Side-chain swaps in a nanobody against a DUF503 protein

The target is a bacterial DUF503 domain-containing protein.

Target sequence: MERTMEQGSMVAGLGLIVLHIDGCRSLKEKRAVVKAMIARLRNAFNASVAEVGLNDLHRSAHIGIALVGNDVSVVNARMDQMFNAADQMGQGRVIDTQMEIFTI

Starting nanobody, numbered sequentially along the chain: ELQLVESGGGLVQAGGSLTVSCAASSFSIRVGLMGWSRQAPGKERELVAYIHPNGSIKYEDTVKGRFTISRDNAKNTLYLQMNSLKPEDTAMYYCARITSITLPNAYWGQGTQVTVSG

Structure prediction before any mutation:
């Protein structure tokens, strides 16, 4: 793959946070928790953040993150800071995370 | 910045046991896919064990039943308990923050040497 031999000038990061919302009784309650977390992540990190995946499960939510930068280690570190922040917010329990970093 | 510092390596006789540790800073290991890799002289680095944020664990077949990965989230420390060690286990052992399993990509520490004699 030609790009694996040469690092581009742009780095993109995609992240996934899987939340479990203990004691959640309705989709309305879930959406309030998820909206609060998304807003706080956007404000703290100025990042693209949205709920992704299936939205009908009231005890589980998937939150997607997109970052752009010019340095792999910086984008990776910022994604890890966002995962850590999500875990500390108390807006549900982070039960899994994933990330992928690419150069363009 | 994420830092991973391995320790606890050394020389051990075949059949013996050793635990290596990885202290993480600037990142909570609870929320990341963490693991151990190793690289023997003249061989490619291989993933030995990993633990997901939800606690699920996977081991490479050659170490199943002998190695145990664990973490202490309060100390932000990852462990690999290695039992029934063989000369083939001789390698540099690296703590890893794994960012992709399928397109293998990870951030590694500097490693700690494990040497199994006999």

Every structure and outcome here comes from a computer prediction, not from an assay.

Round 1. We begin with V31H/R97K/T99F. The binder's V31, in CDR1, rests against target F83 and D87, while in CDR3, R97 forms a salt bridge with target D80 and T99 lies on target M99. The resulting binder is predicted to be about as tight as the start, which remains the reference. The pose shifts: H31 and K97 hydrogen-bond to target D80 and N76 respectively, and F99 meets target V72, N76 and I101. These gains may offset losing the salt bridge and the bond from binder R30 to target V94.

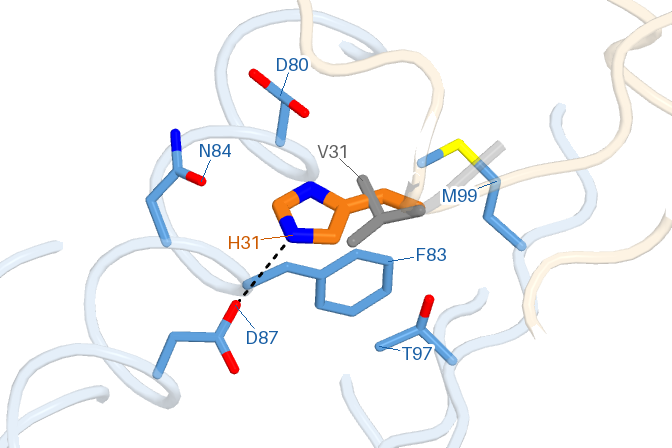
V31H near target D80, F83 and N84, with the old binder laid onto the new pose, the old side chain gray, the new one orange and target residues blue. In every panel, a dashed line is a polar contact in that particular model; the text follows the consensus of the predictions, so the two can differ.

Round 2. V31Y/P53H changes the valine beside target F83 and the CDR2 proline that sits against target D96. The variant shows greatly reduced predicted binding. It cannot be placed reliably on the target, so there are no new contacts to read. One or both rings may be too bulky.

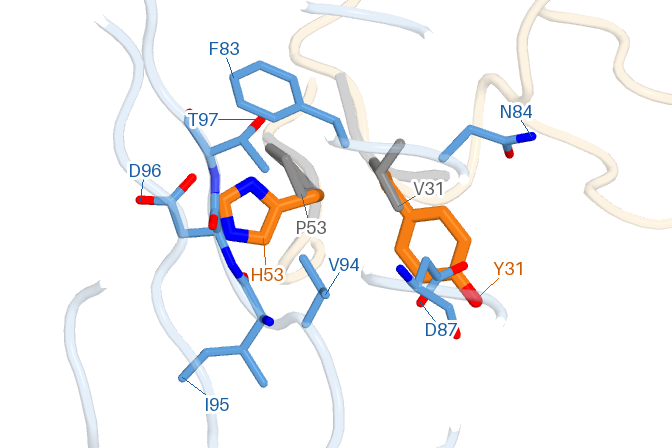
V31Y/P53H overlaid on the earlier pose, with target F83, D87 and D96.

Round 3. G32Y/H52R replaces a CDR1 glycine that grazes target T97 and a CDR2 histidine that grazes target D96. My read of the prediction is a large loss in affinity. No dependable binding mode emerges. Light contact need not mean spare room, and larger side chains could crowd the target's strand or distort the loops.

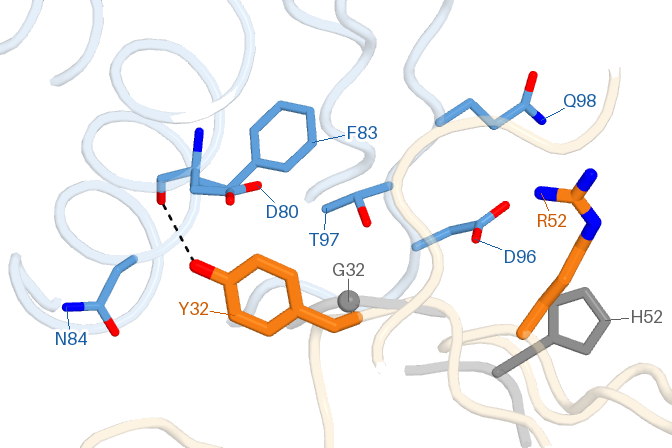
G32Y/H52R beside target D96, T97 and Q98.

Round 4. V31I/L103R alters the valine against target F83 and D87, plus a CDR3 leucine with no consistent partner. In silico, the pair should raise affinity, and it becomes the reference. I31 keeps the valine's contacts and also reaches target V94, while R103 forms a salt bridge with target E100 and leans on F102. Either fuller hydrophobic packing or the new charge pair could be responsible.

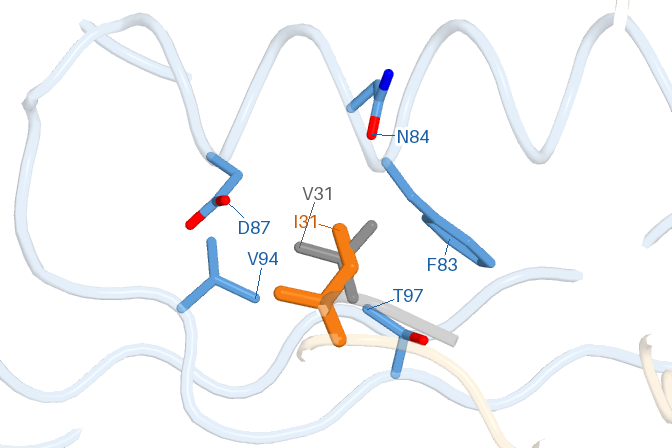
V31I among target F83, D87, V94 and T97.

Round 5. I31K/P53M swaps the isoleucine lying against target F83, D87 and V94, and the proline on target D96. Applied to the reference, it is predicted to disfavor binding strongly, and the placement becomes uncertain. Burying a lysine in a partly hydrophobic patch is a plausible cost, though the methionine may contribute.

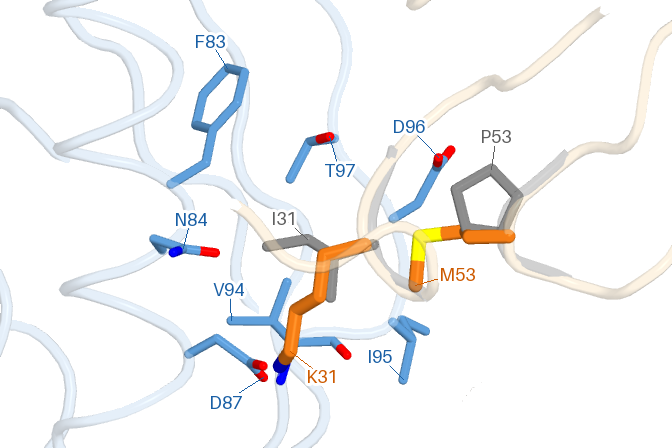
I31K/P53M overlaid on the earlier pose, with target F83, V94 and D96.

Round 6. P53G/R103L removes the proline ring from target D96 and the arginine from target E100 and F102. What happens to predicted binding is that it stays about level, so the reference stands. The G53 backbone now hydrogen-bonds to target D96, and binder N54 settles against the same residue, while L103 only brushes target I101. A closer CDR2 fit may balance the lost salt bridge.

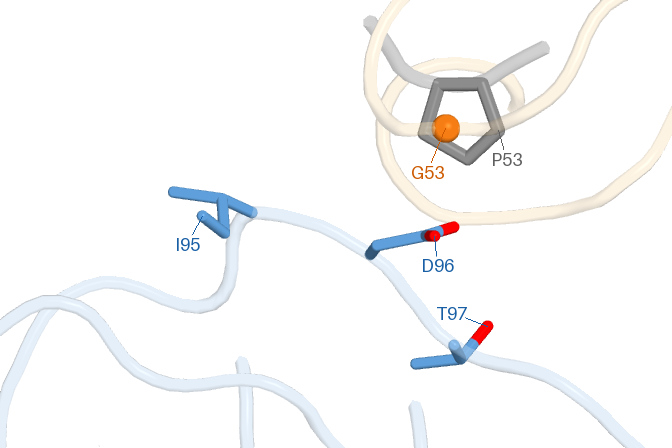
P53G beside target I95, D96 and T97.

Round 7. Under evaluation is P53G/T99Y, where the proline touches target D96 and the threonine touches target N76 and M99. The result is modelled as a looser binder than the reference. Y99 adds packing and a hydrogen bond with target D80, but G53 hardly engages, and binder Y107 loses contacts with target S73 and N76. Those losses seem to outweigh the gain.

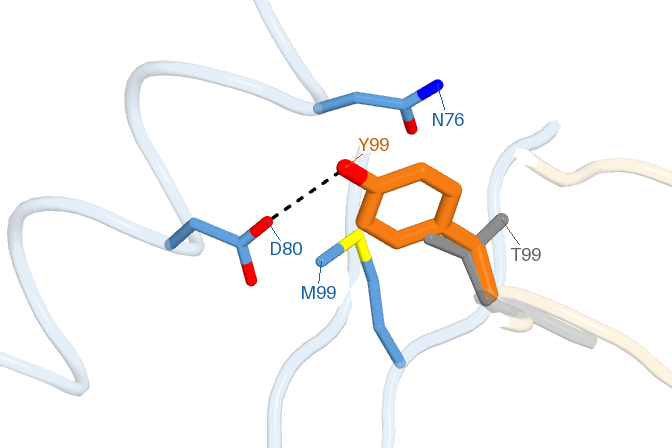
T99Y with target N76, D80 and M99.

Round 8. T99S/S100F/R103Y changes three CDR3 residues: T99 lies on target N76 and M99, while S100 and R103 both bond to target E100. The variant shows sharply reduced computed binding and no trustworthy pose. Replacing both partners of that glutamate with aromatic rings may be the trouble, but the swaps cannot be separated.

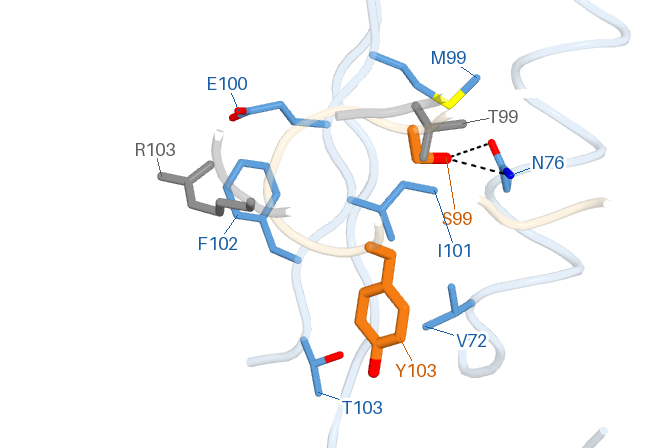
T99S and R103Y near target N76, M99, E100 and F102.

Round 9. F27Y/N105Y modifies the CDR1 phenylalanine against target D80 and a CDR3 asparagine that skims target V72 and I101. Here's my read: probably a loss in affinity, as modelled. Y27 still rests on target D80, and Y105 makes fuller contact with target M5, V72 and I101, so the contacts do not explain the drop.

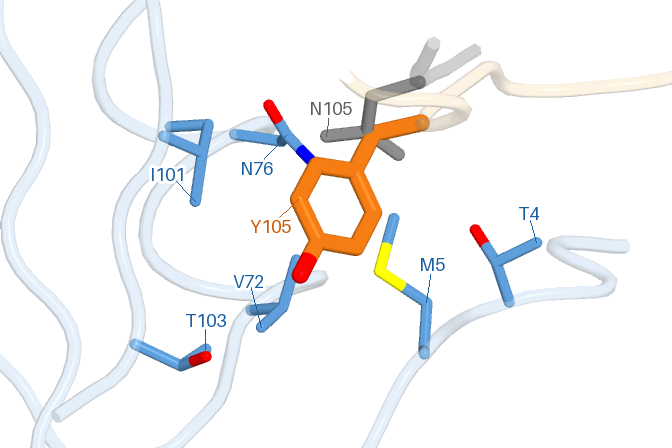
N105Y near target M5, V72 and I101.

Round 10. P53G/T99R/R103L replaces the proline on target D96, the threonine on target N76 and M99, and the arginine paired with target E100. In silico, this should lower affinity. R99 lies along target M99 and I101 but leaves N76, and binder Y107 loses contacts with target S73 and N76. Only T99R distinguishes this from the neutral round 6, which suggests that arginine serves the target's helix poorly.

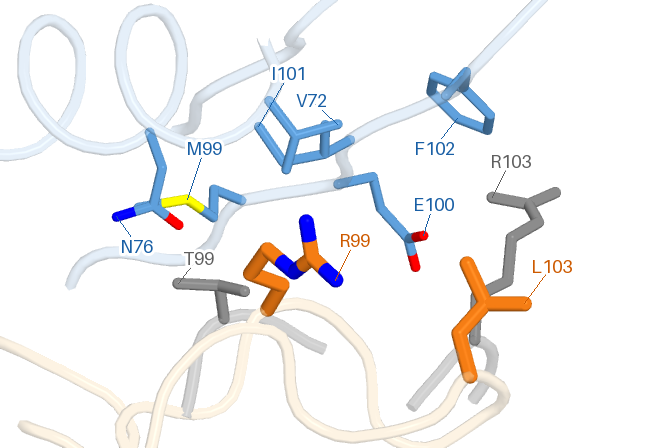
T99R and R103L with target N76, M99, E100 and I101.

Round 11. R30E/Y107T involves two loops. In CDR1, R30 pairs with target D87 and hydrogen-bonds to the V94 backbone; in CDR3, Y107 lies on target S73 and N76 and bonds to the backbone of S73 and A77. Applied to the reference, the swaps are expected to disfavor binding heavily. No convincing complex forms. Repulsion between E30 and target D87 is a likely cause, perhaps compounded by losing the tyrosine.

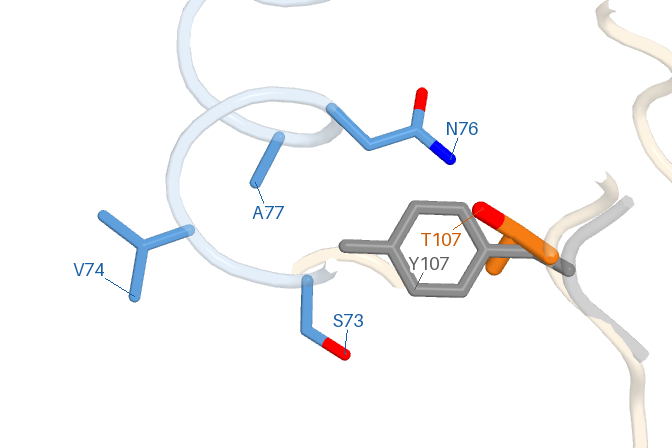
Y107T overlaid on the earlier pose, with target S73, N76 and A77.

Round 12. I31P/G32E/S100I changes the isoleucine whose backbone bonds to target T97, the glycine next to it, and the serine bonded to target E100. Predicted binding goes down steeply, leaving the pose unresolved. Proline has no backbone NH to donate, glutamate brings charge to an acidic surface, and isoleucine lacks the serine's hydroxyl; any of these could matter.

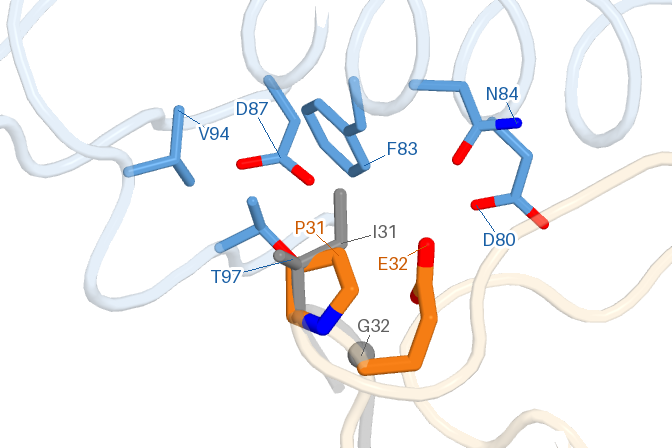
I31P and G32E overlaid on the earlier pose, with target D80, F83 and T97.

Round 13. Next is F27Q/R30L, replacing the ring on target D80 and the arginine that holds target D87 and V94. The resulting binder is predicted to be far looser than the reference, with no reliable placement. As in round 11, losing the R30 salt bridge is a reasonable suspect, but again it comes with a second swap.

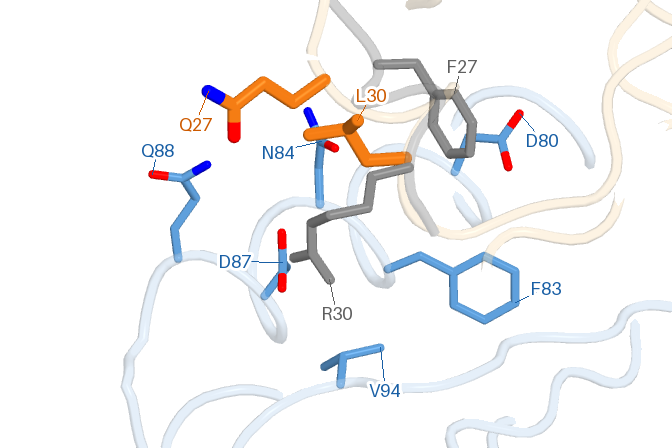
F27Q/R30L overlaid on the earlier pose, with target D80, D87 and V94.

Round 14. P53G/T99Y/R103L revisits the proline on target D96, the threonine on target N76 and M99, and the arginine on target E100. The variant shows improved predicted binding and becomes the reference. Y99 spans target N76, D80 and M99 and hydrogen-bonds to D80. Binder G53 and N105 bond to target D96 and N76 respectively, although Y107 loses contacts. Adding the tyrosine improves on round 6, and restoring the leucine improves on round 7, so the swaps appear to depend on each other. L103 scarcely meets the target, leaving its role unexplained.

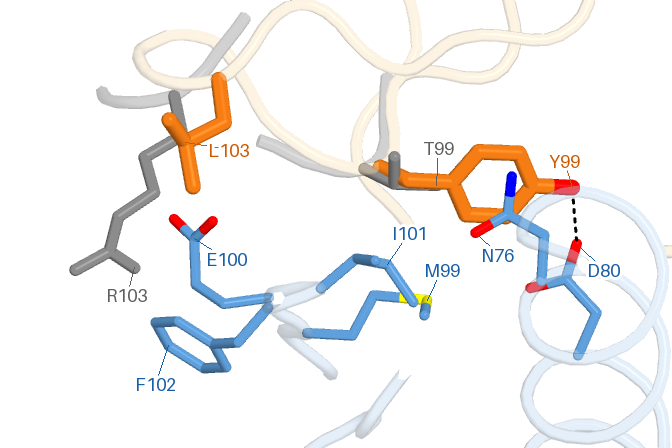
T99Y and R103L with target N76, D80, M99 and E100.

Round 15. S28T/N105I changes a CDR1 serine in glancing contact with target N84 and D87, and the asparagine now bonded to target N76. I read the prediction as a gain in affinity, and this is the new reference. T28 hydrogen-bonds to target N84 through both backbone and side chain, and I105 nestles against target V72 and I101. Each seems matched to its surroundings, one polar and one hydrophobic, though neither is tested alone.

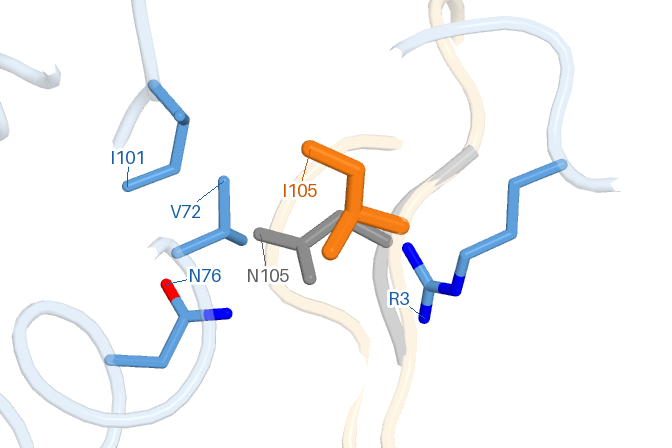
N105I beside target V72, N76 and I101.

Round 16. S26G/Y99R replaces a CDR1 serine whose backbone bonds to target N84, and the tyrosine across target N76, D80 and M99. In silico, this should lower affinity greatly. G26 keeps the backbone bond, but the pose shifts: R99 contacts target M99 and I101 without reaching the helix, and binder I105 loses its hydrophobic partners. Given round 10, the arginine is the likelier cause.

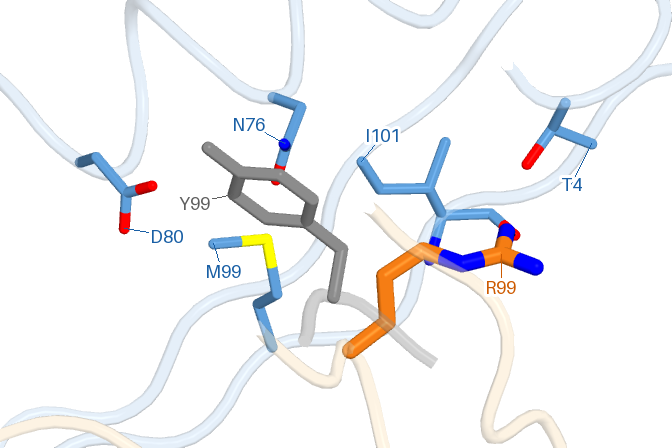
Y99R with target N76, D80, M99 and I101.

Round 17. I31S/N54R swaps the isoleucine seated among target F83, D87, V94 and T97, and the CDR2 asparagine whose backbone bonds to target I95 and D96. Applied to the reference, the pair strongly disfavors modelled binding, and no pose can be trusted. Serine probably leaves the hydrophobic patch underfilled, and arginine may disturb the fit along the strand.

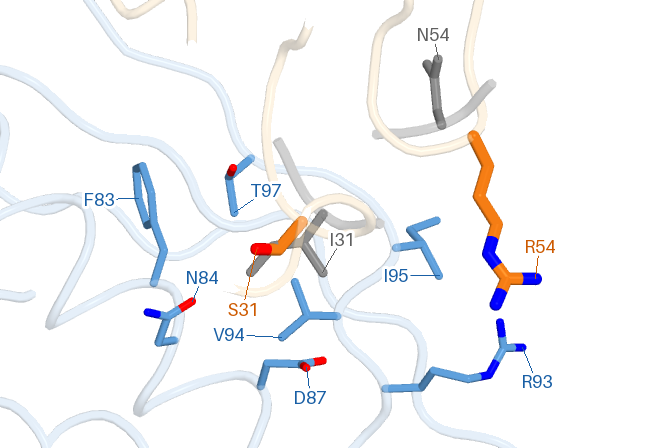
I31S/N54R overlaid on the earlier pose, with target F83, R93, V94 and I95.

Round 18. F27Y/G53D/Y99G alters both rings that touch target D80, along with the glycine bonded to target D96. Expected binding falls a long way, and the binder finds no clear position. Glycine discards all the side-chain contacts of Y99, while D53 would put like charges together at target D96; either could account for the fall.

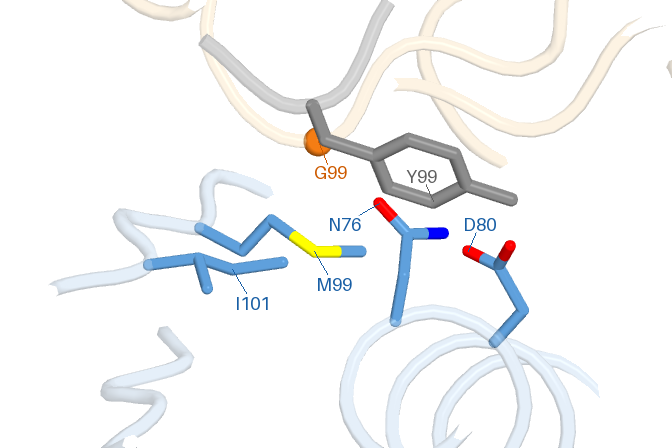
Y99G with target N76, D80 and M99.

Round 19. Here we evaluate Y99H/I105Q, changing the tyrosine on target N76, D80 and M99 and the isoleucine on target V72 and I101. The result is predicted to bind far more loosely than the reference. In a shifted pose, H99 holds only target M99, Q105 holds only target I101, and binder N54 lets go of target D96. Both new residues keep to the strand and give up the helix, which probably weakens the fit.

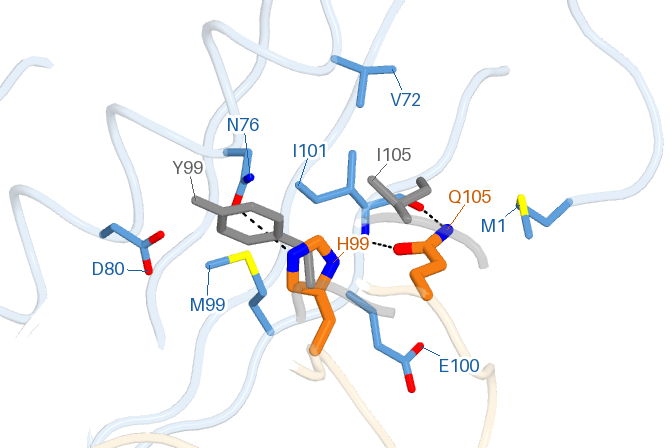
Y99H/I105Q with target V72, N76, D80, M99 and I101.

The best design overall comes from round 15 and carries S28T/V31I/P53G/T99Y/N105I, with position 103 back to its original leucine. It is predicted to bind far better than the start, with moderate confidence in the modelled interface.

Final sequence: ELQLVESGGGLVQAGGSLTVSCAASSFTIRIGLMGWSRQAPGKERELVAYIHGNGSIKYEDTVKGRFTISRDNAKNTLYLQMNSLKPEDTAMYYCARIYSITLPIAYWGQGTQVTVSG

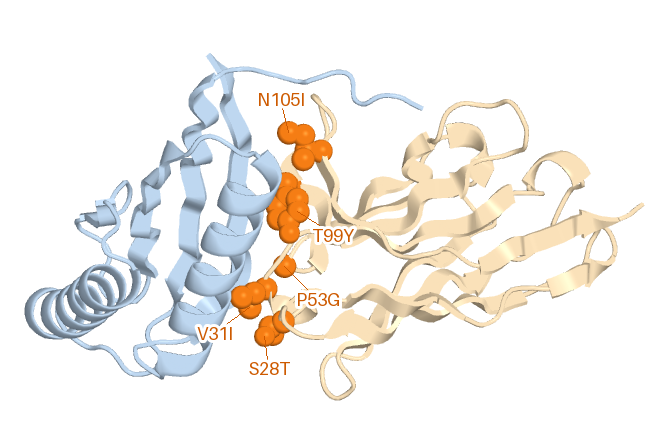
The whole final complex, with the target pale blue, the binder pale orange and side chains that differ from the start as orange spheres.

The predictions favor a binder that holds both the target's helical face, from V72 to D87, and its strand residues from V94 to I101. In CDR1, that means isoleucine at 31 against target F83 and V94, arginine at 30 for target D87, and threonine at 28 for target N84, with F27 retained beside target D80. Backbone hydrogen bonds from binder positions 31, 53 and 54 secure the strand, and glycine works at 53 in the right combination. In CDR3, the favored arrangement has R97 and Y99 bonding to target D80, S100 bonding to target E100, and an aliphatic isoleucine at 105 across target V72 and I101.

The predictions disfavor arginine at binder position 99. With less certainty, because the swaps come in groups, they also argue against losing R30, placing acids opposite target D87 or D96, adding bulk at binder positions 32 or 53, and putting tyrosine, lysine, proline or serine at 31. Binder positions 53, 99 and 103 are best judged together, since the same tyrosine accompanies a predicted loss in one setting and a gain in another.